Side-chain swaps in an antibody Fv directed at an oyster biglycan-like protein

The site on this target, a biglycan-like protein from Saccostrea cucullata (possibly a single domain of it), posed a mixed chemical problem. Exposed aromatic rings lay among acidic and basic side chains, so a binder had to cover nonpolar surface while leaving nearby charges paired or solvated. All structures and outcomes described here were computed, and none was measured in an assay.

Target sequence: MNWTLWALAFCAFLFDSMIEACTPCTCRRSVECSGQYADCRQESLTEVPSTLPIDTCFLNLYSNEFTTIENTTFSGLSNLEDLFLDGNRITTIEDNAFSGVTKLKTL

Starting Fv: VH: QVQLVQSGAEVKKPGESLKISCKGSGYTFTDHNIGWVRQKPGKGLEWVGIIDPNNGFIRYSPSFQGLVTFSADKSSSTAYLQWSSLQASDTAIYYCARLVYRRGEDKMDVWGQGTTVTVSS VL: QSVLTQPPSASGTPGQRVTISCSGGSSNIVDNPVNWYQQLPATAPKLLIYNDNERASGVSDRFSGSKSGTSASLAISGLQSVDEADYFCAAESPRKFITLFGGGTKLTVL

This is the structural model for those sequences.
Amino acid sequence: MNWTLWALAFCAFLFDSMIEACTPCTCRRSVECSGQYADCRQESLTEVPSTLPIDTCFLNLYSNEFTTIENTTFSGLSNLEDLFLDGNRITTIEDNAFSGVTKLKTL
Amino acid sequence: QVQLVQSGAEVKKPGESLKISCKGSGYTFTDHNIGWVRQKPGKGLEWVGIIDPNNGFIRYSPSFQGLVTFSADKSSSTAYLQWSSLQASDTAIYYCARLVYRRGEDKMDVWGQGTTVTVSS
Amino acid sequence: QSVLTQPPSASGTPGQRVTISCSGGSSNIVDNPVNWYQQLPATAPKLLIYNDNERASGVSDRFSGSKSGTSASLAISGLQSVDEADYFCAAESPRKFITLFGGGTKLTVL
């Protein structure tokens, strides 16, 4: 009996192709928006991780440590439709902070 | 150990205001959300909304938007559900629950005993 | 009305295994963790299962949860008379801050 290989195969099966590592976040294919859901809740983040898929359509940054949203903060996330920033310490949002995220529907 | 204790039953008339309470103990109150759930007589569970007592974030169910108000008092570890004008259709049991809002931990893991609200004309 | 569909009732005899289904869609069951709550008569709900298949603290290993596609299931093995209760599935939506409850299943132990 090879429990080690069986356990590894079972774990790999539980991490199907819709769940991807985007450390420190967790990413998966969304059916609610066209792309990936990135769950970054409570990671003490001060910036958006560079590991996020370029097709991220929902980004959950709830309860992190953001203070300023700059015009580069969401650079490269042009597929972003929903962004959740509640529970941060944001005091400053630069002009044009969201100019590169033209699909953004909710904030 | 972890407990949510709710205020006692209420009998009201339509148009009256009401504020019910949910007191948490046995945990750091600001570490978790409080969810509110309604159960009408003989019916299932309905989500009313949530409040994060740490930062004041509130989300109401669309069905309750404008009909109820949530608040919380950190110093007394108490959450509140409030109506400005009760209707007969508000007759139900109202539960508070500790809502863990964390990756892999989205759950209402501790529930209050419920507050029965009866609104009769 | 609920978007999560459960059978209104289920039954079994002591010692049997009973399953309770919860059917939904891609935007609720597939996209979100599914939880199960037990409500004994005249009491508050109690968490049994969270994150599809994790047992809450103190919950017997007779209870198990699973999810496949747009359907979730609660299984109760070694059925006991104390298991007679209402059972609710719920989809927790972190994106919308919404909990969607199923309509509930009344389990009778014969």

Residues were numbered sequentially along each chain; binder residues are marked VH or VL, and unmarked residues belong to the target. Each variant was built on the best design so far, initially the starting Fv, and compared with it.

VH p.Asp52Asn/p.Phe57Arg gave much lower predicted affinity. In CDR-H2, VH Asp52 had hydrogen-bonded to Tyr62, while VH Phe57 lay against Tyr62, Phe84 and Asp86. The variant could not be placed reliably. Trading a flat ring for a flexible cation plausibly disrupted the aromatic packing, although the lost carboxylate may also have mattered.

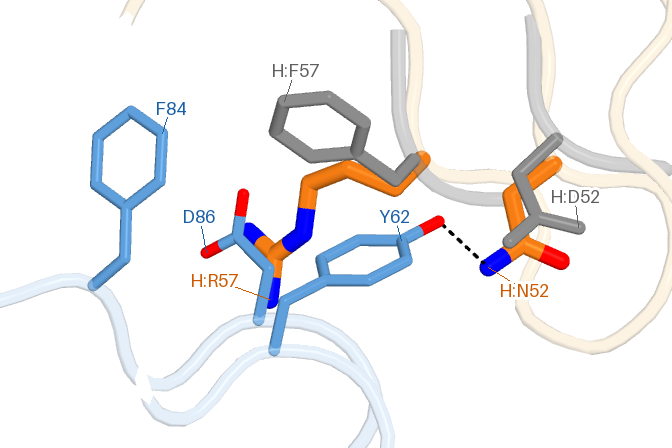
VH p.Asp52Asn/p.Phe57Arg beside Tyr62, Phe84 and Asp86, with old side chains gray, new ones orange and target residues blue. The close-ups each come from a single predicted structure, whose polar contacts are dashed; the description keeps to bonds found in a majority of the models.

VH p.Phe57Tyr was inferior by the score, and its binding geometry was uncertain. The ring that had met Tyr62, Phe84 and Asp86 gained only a hydroxyl, suggesting that this spot had little room for extra length or polarity.

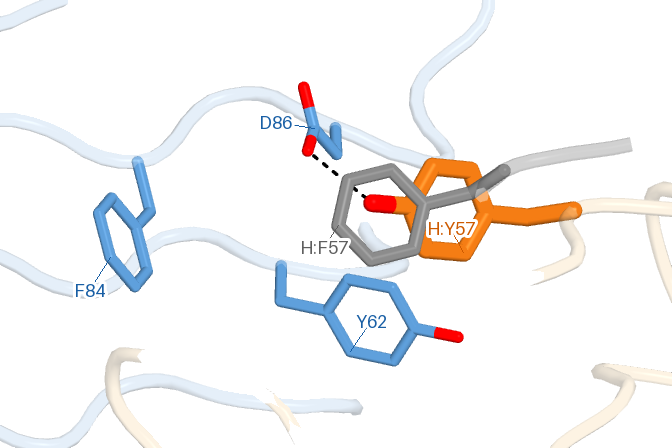
VH p.Phe57Tyr with Tyr62, Phe84 and Asp86.

With VH p.Phe57Lys and VL p.Lys96Arg, predicted affinity fell sharply. No dependable complex emerged. The second swap kept the charge that had paired with Glu32 from CDR-L3, so loss of the VH ring was the likelier cause, though the two were not separated.

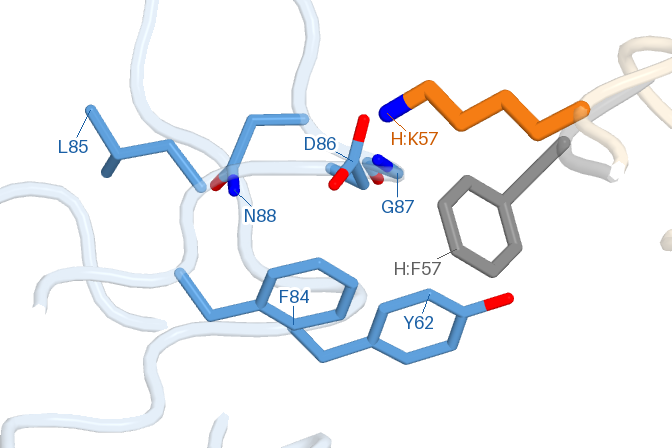
VH p.Phe57Lys, laid onto the earlier pose, near Tyr62, Phe84 and Asp86.

VL p.Phe97Tyr lowered predicted affinity. VL Phe97, in CDR-L3, had rested on Tyr62 and Phe84. The new arrangement was unresolved, but a hydroxyl there may have been costly to bury without a hydrogen-bond partner.

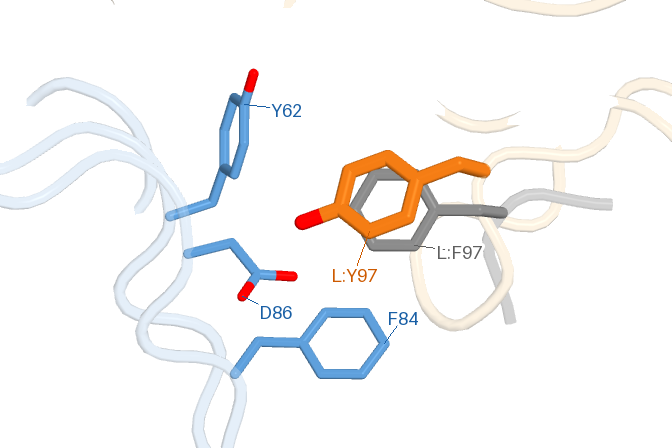
VL p.Phe97Tyr with Tyr62, Phe84 and Asp86.

VL p.Ser27Arg left predicted affinity about the same and was not kept. In CDR-L1, the arginine preserved the serine's contact with Glu32 and added a salt bridge, while VL Val30 came against Val31. Glu32 already had two cationic partners, VL Arg95 and VL Lys96, so a third perhaps offered little.

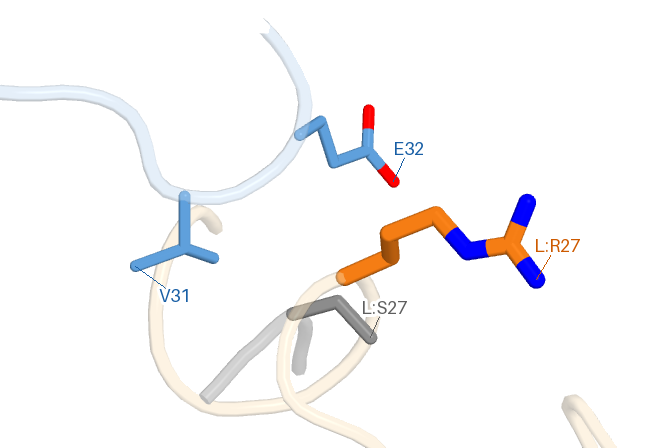
VL p.Ser27Arg with Val31 and Glu32.

VH p.Arg103His was comparable by the score and was also set aside. From CDR-H3, the arginine had formed a salt bridge with Glu43, hydrogen-bonded to the backbone of Pro24 and Asp39, and touched Cys25. Histidine made only a backbone hydrogen bond with Glu43. The larger network apparently brought little net benefit, perhaps because desolvating and ordering an arginine offset it.

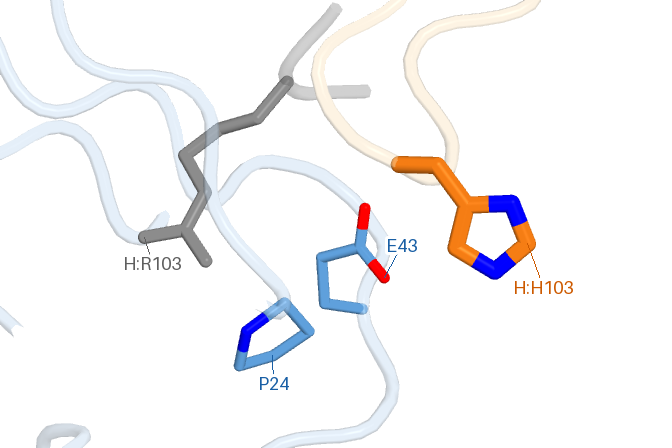
VH p.Arg103His with Pro24 and Glu43, the old binder laid onto the new pose.

Predicted affinity was lower for VL p.Asp31Leu/p.Arg95Tyr. In CDR-L1, VL Asp31 had paired with Arg28 and hydrogen-bonded to the backbone of Val31 and Glu32, despite the latter's like charge. In CDR-L3, VL Arg95 had bridged Glu32 and Asp82 and leaned on Phe58. Leucine could not supply those side-chain hydrogen bonds, and tyrosine may have fitted poorly, but without a trustworthy model neither could be singled out.

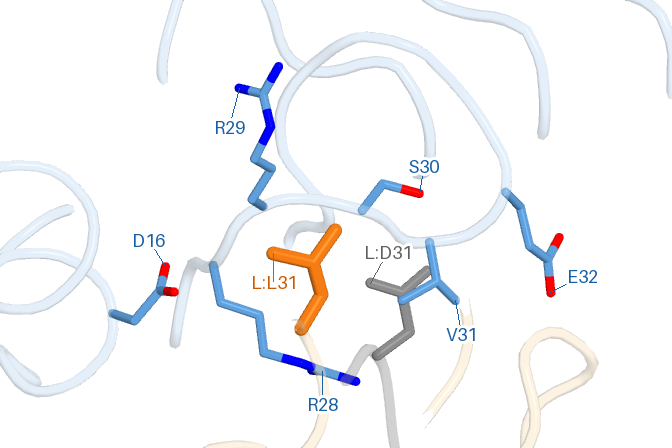
VL p.Asp31Leu near Arg28, Ser30, Val31 and Glu32.

VH p.Arg59Lys proved inferior by the score, with no well-defined binding mode. This CDR-H2 arginine had only grazed Phe84, and lysine retained its charge, so the contacts did not explain the loss.

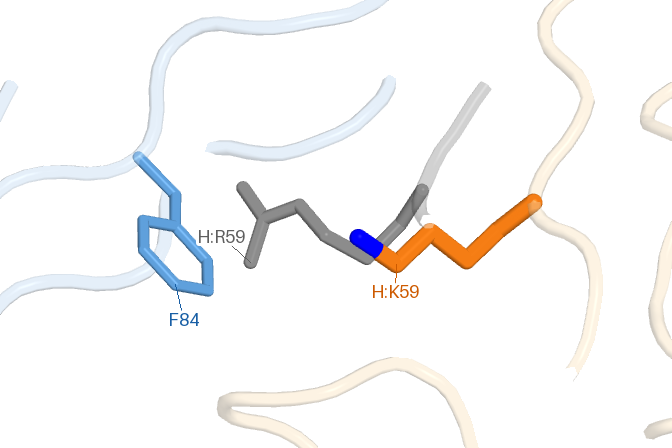
VH p.Arg59Lys with Phe84.

VH p.His32Tyr raised predicted affinity and became the best design so far. Neither residue at this CDR-H1 position touched the target consistently. The gain may have been indirect, for example through support of neighboring loops.

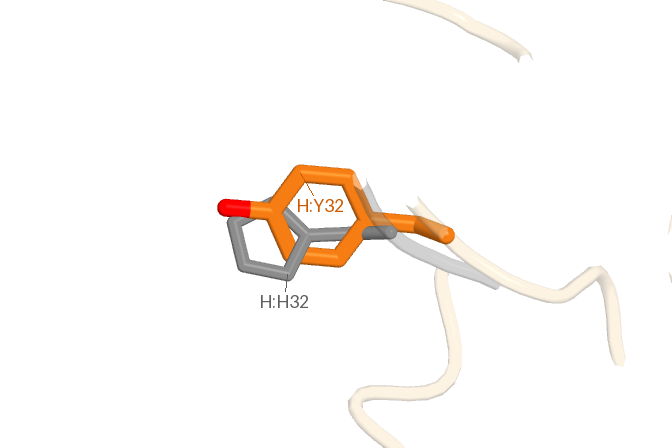
VH p.His32Tyr, with no target residue close enough to be drawn.

VH p.Arg102Val with VL p.Asp31Ile was far inferior by the score. VH Arg102, in CDR-H3, now only brushed Arg41 and Gln42, whereas VL Asp31 still hydrogen-bonded to Arg28, Val31 and Glu32. The variant's placement was unreliable. Loss of the aspartate's hydrogen bonds was a plausible cause, although either β-branched residue might have altered its loop.

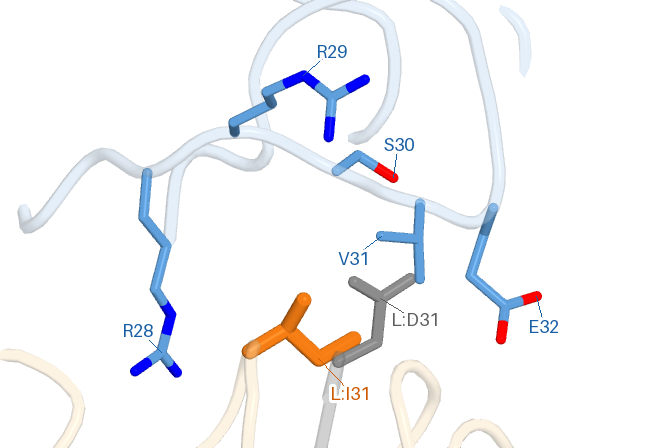
VL p.Asp31Ile near Arg28, Ser30, Val31 and Glu32.

VH p.Arg102Tyr with VL p.Asp31Gln likewise gave much lower predicted affinity and no credible complex. Glutamine could still form hydrogen bonds, but was longer and uncharged. This hinted that the backbone of Val31 and Glu32 suited a short carboxylate, though the loss of VH Arg102 again confounded the comparison.

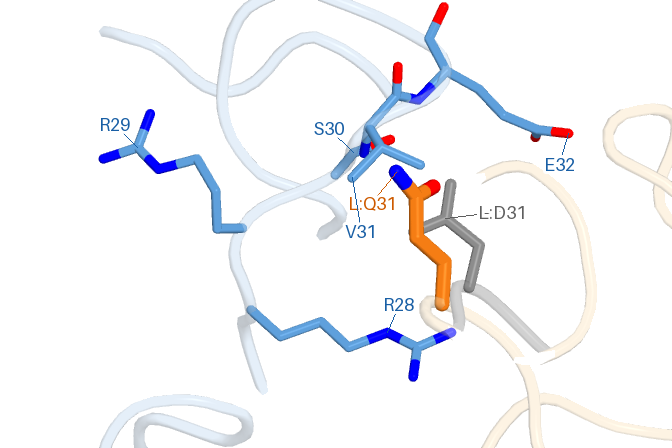
VL p.Asp31Gln, laid onto the earlier pose, near Arg28, Val31 and Glu32.

For VH p.Arg103Gln with VL p.Arg95Ser, predicted affinity was lower. Glutamine replaced the Glu43 salt bridge with hydrogen bonds to Thr26, Glu43 and the backbone of Asp39 and Arg41. Serine touched Tyr37 and Phe58 but gave up both salt bridges, and VL Asp31 lost its bonds to the backbone of Val31 and Glu32. Since histidine had been tolerated at VH 103, the small serine and the loosened CDR-L1 seemed the likelier explanation.

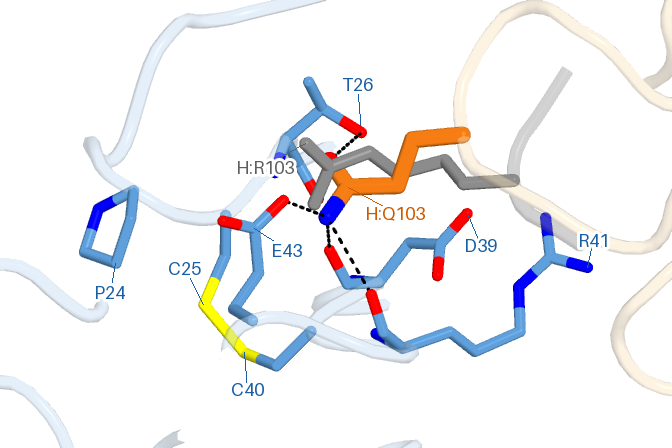
VH p.Arg103Gln near Pro24, Thr26, Asp39, Arg41 and Glu43.

VL p.Pro94Gly/p.Arg95Gln was markedly inferior by the score, and its position on the target was uncertain. VL Pro94 had lain lightly against Tyr37, Arg41, Asn60 and Phe84. Glycine may have made CDR-L3 too flexible, while glutamine offered neither a charge for Glu32 and Asp82 nor much nonpolar surface for Phe58.

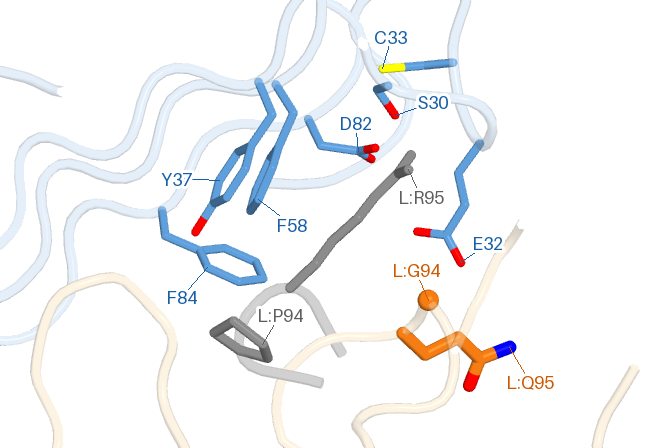
VL p.Pro94Gly/p.Arg95Gln, laid onto the earlier pose, near Glu32, Tyr37, Phe58, Asp82 and Phe84.

A large drop in predicted affinity followed VH p.Asp52Trp/p.Tyr101Gln. VH Tyr101, in CDR-H3, had packed against Arg41 and Tyr62 and hydrogen-bonded to Asn60, while VH Asp52 bonded to Tyr62. No convincing geometry was obtained. Removing one ring and crowding Tyr62 with another could each have been damaging.

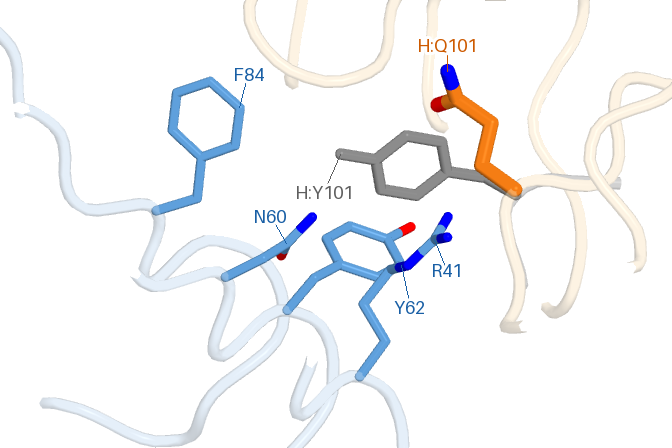
VH p.Tyr101Gln, laid onto the earlier pose, with Arg41, Asn60, Tyr62 and Phe84.

VH p.Asn54Lys with VL p.Phe97Leu was superior by the score, and both swaps were carried forward. VH 54, in CDR-H2, had no persistent target contact before or after. VL Phe97 had by then touched only Phe84, whereas leucine reached Tyr62 too. VH Phe57 regained Phe84, the VL Pro94 backbone bonded to Asn60, and VL Asp31 met Ser30 but lost its backbone bond to Arg28. A smaller nonpolar side chain may have let the loops settle closer, although the lysine's share was unknown.

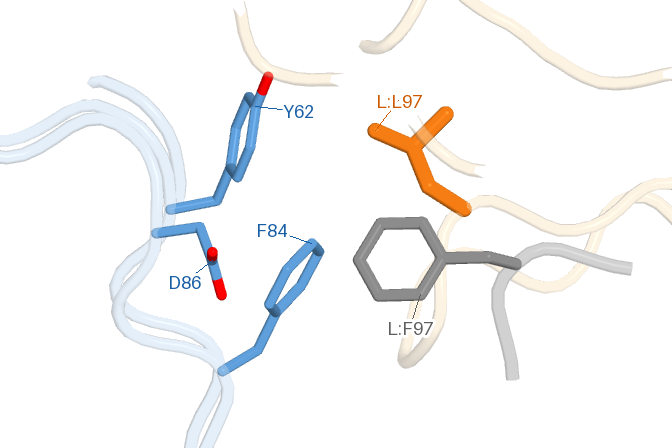
VL p.Phe97Leu with Tyr62, Phe84 and Asp86.

VH p.Asn33Leu with VL p.Ser93Ile gave higher predicted affinity and became the best design so far. Neither original residue had engaged the target steadily. The CDR-H1 leucine just reached Tyr62, and the CDR-L3 isoleucine made no lasting contact. VL Asp31 recovered its backbone bond to Arg28, and VH Arg103 shifted from Pro24 and Cys25 toward Thr26. These modest changes explained little; better packing within the Fv was one possibility.

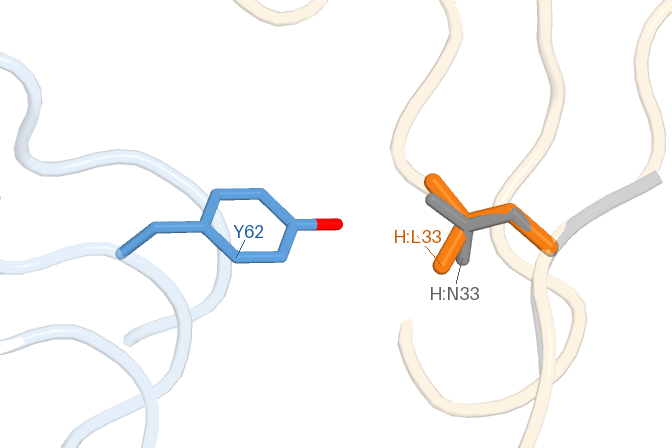
VH p.Asn33Leu with Tyr62.

VL p.Arg95Ile left predicted affinity essentially unchanged and was not adopted. Isoleucine gave up the salt bridges to Glu32 and Asp82, kept contact with Tyr37 and Phe58, and added Leu59 and Asn60. VH Arg103 regained its bond to the Pro24 backbone. Nonpolar packing apparently compensated for the ion pairs, so charge was not essential here.

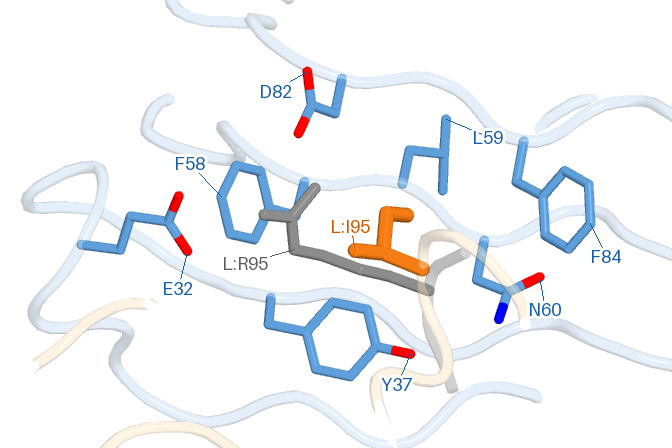
VL p.Arg95Ile near Glu32, Tyr37, Phe58, Leu59, Asn60 and Asp82.

The best design overall carried VH p.His32Tyr/p.Asn33Leu/p.Asn54Lys and VL p.Ser93Ile/p.Phe97Leu. Its predicted affinity was much higher than that of the starting Fv, and its interface was modelled with confidence.

Final Fv: VH: QVQLVQSGAEVKKPGESLKISCKGSGYTFTDYLIGWVRQKPGKGLEWVGIIDPKNGFIRYSPSFQGLVTFSADKSSSTAYLQWSSLQASDTAIYYCARLVYRRGEDKMDVWGQGTTVTVSS VL: QSVLTQPPSASGTPGQRVTISCSGGSSNIVDNPVNWYQQLPATAPKLLIYNDNERASGVSDRFSGSKSGTSASLAISGLQSVDEADYFCAAEIPRKLITLFGGGTKLTVL

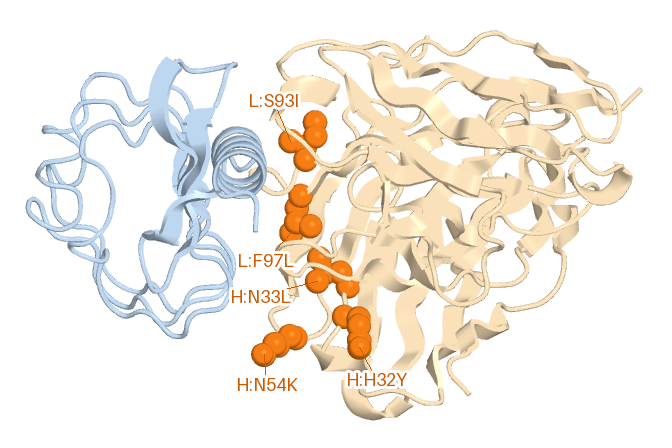
The final complex, with the target pale blue, the binder pale orange and side chains that differ from the start as orange spheres.

The predictions favored nonpolar cover for Tyr62 and Phe84: phenylalanine at VH 57 and leucine or phenylalanine at VL 97, with tyrosine disfavored at both. Around that patch, they favored keeping VH Asp52 and VH Tyr101 as hydrogen-bond partners for Tyr62 and Asn60, VL Pro94 in CDR-L3, and VL Asp31 against Arg28 and the adjoining backbone. Those four were changed only in paired swaps, so their individual importance remained inferred. VH Asn55 also bonded to Tyr62, and VH Asp106 paired with Arg41, but neither was varied.

Charge mattered less than the salt bridges suggested. VL 95 accepted arginine or isoleucine beside Tyr37 and Phe58, VH 103 tolerated histidine, and another cation near Glu32 brought no predicted gain. The improved variants instead carried larger side chains at VH 32, 33 and 54 and VL 93, positions with little or no target contact. The predictions favored retaining those residues and VH Arg59, and avoiding hydroxyls or flexible cations in place of the nonpolar side chains covering the target's aromatic patch.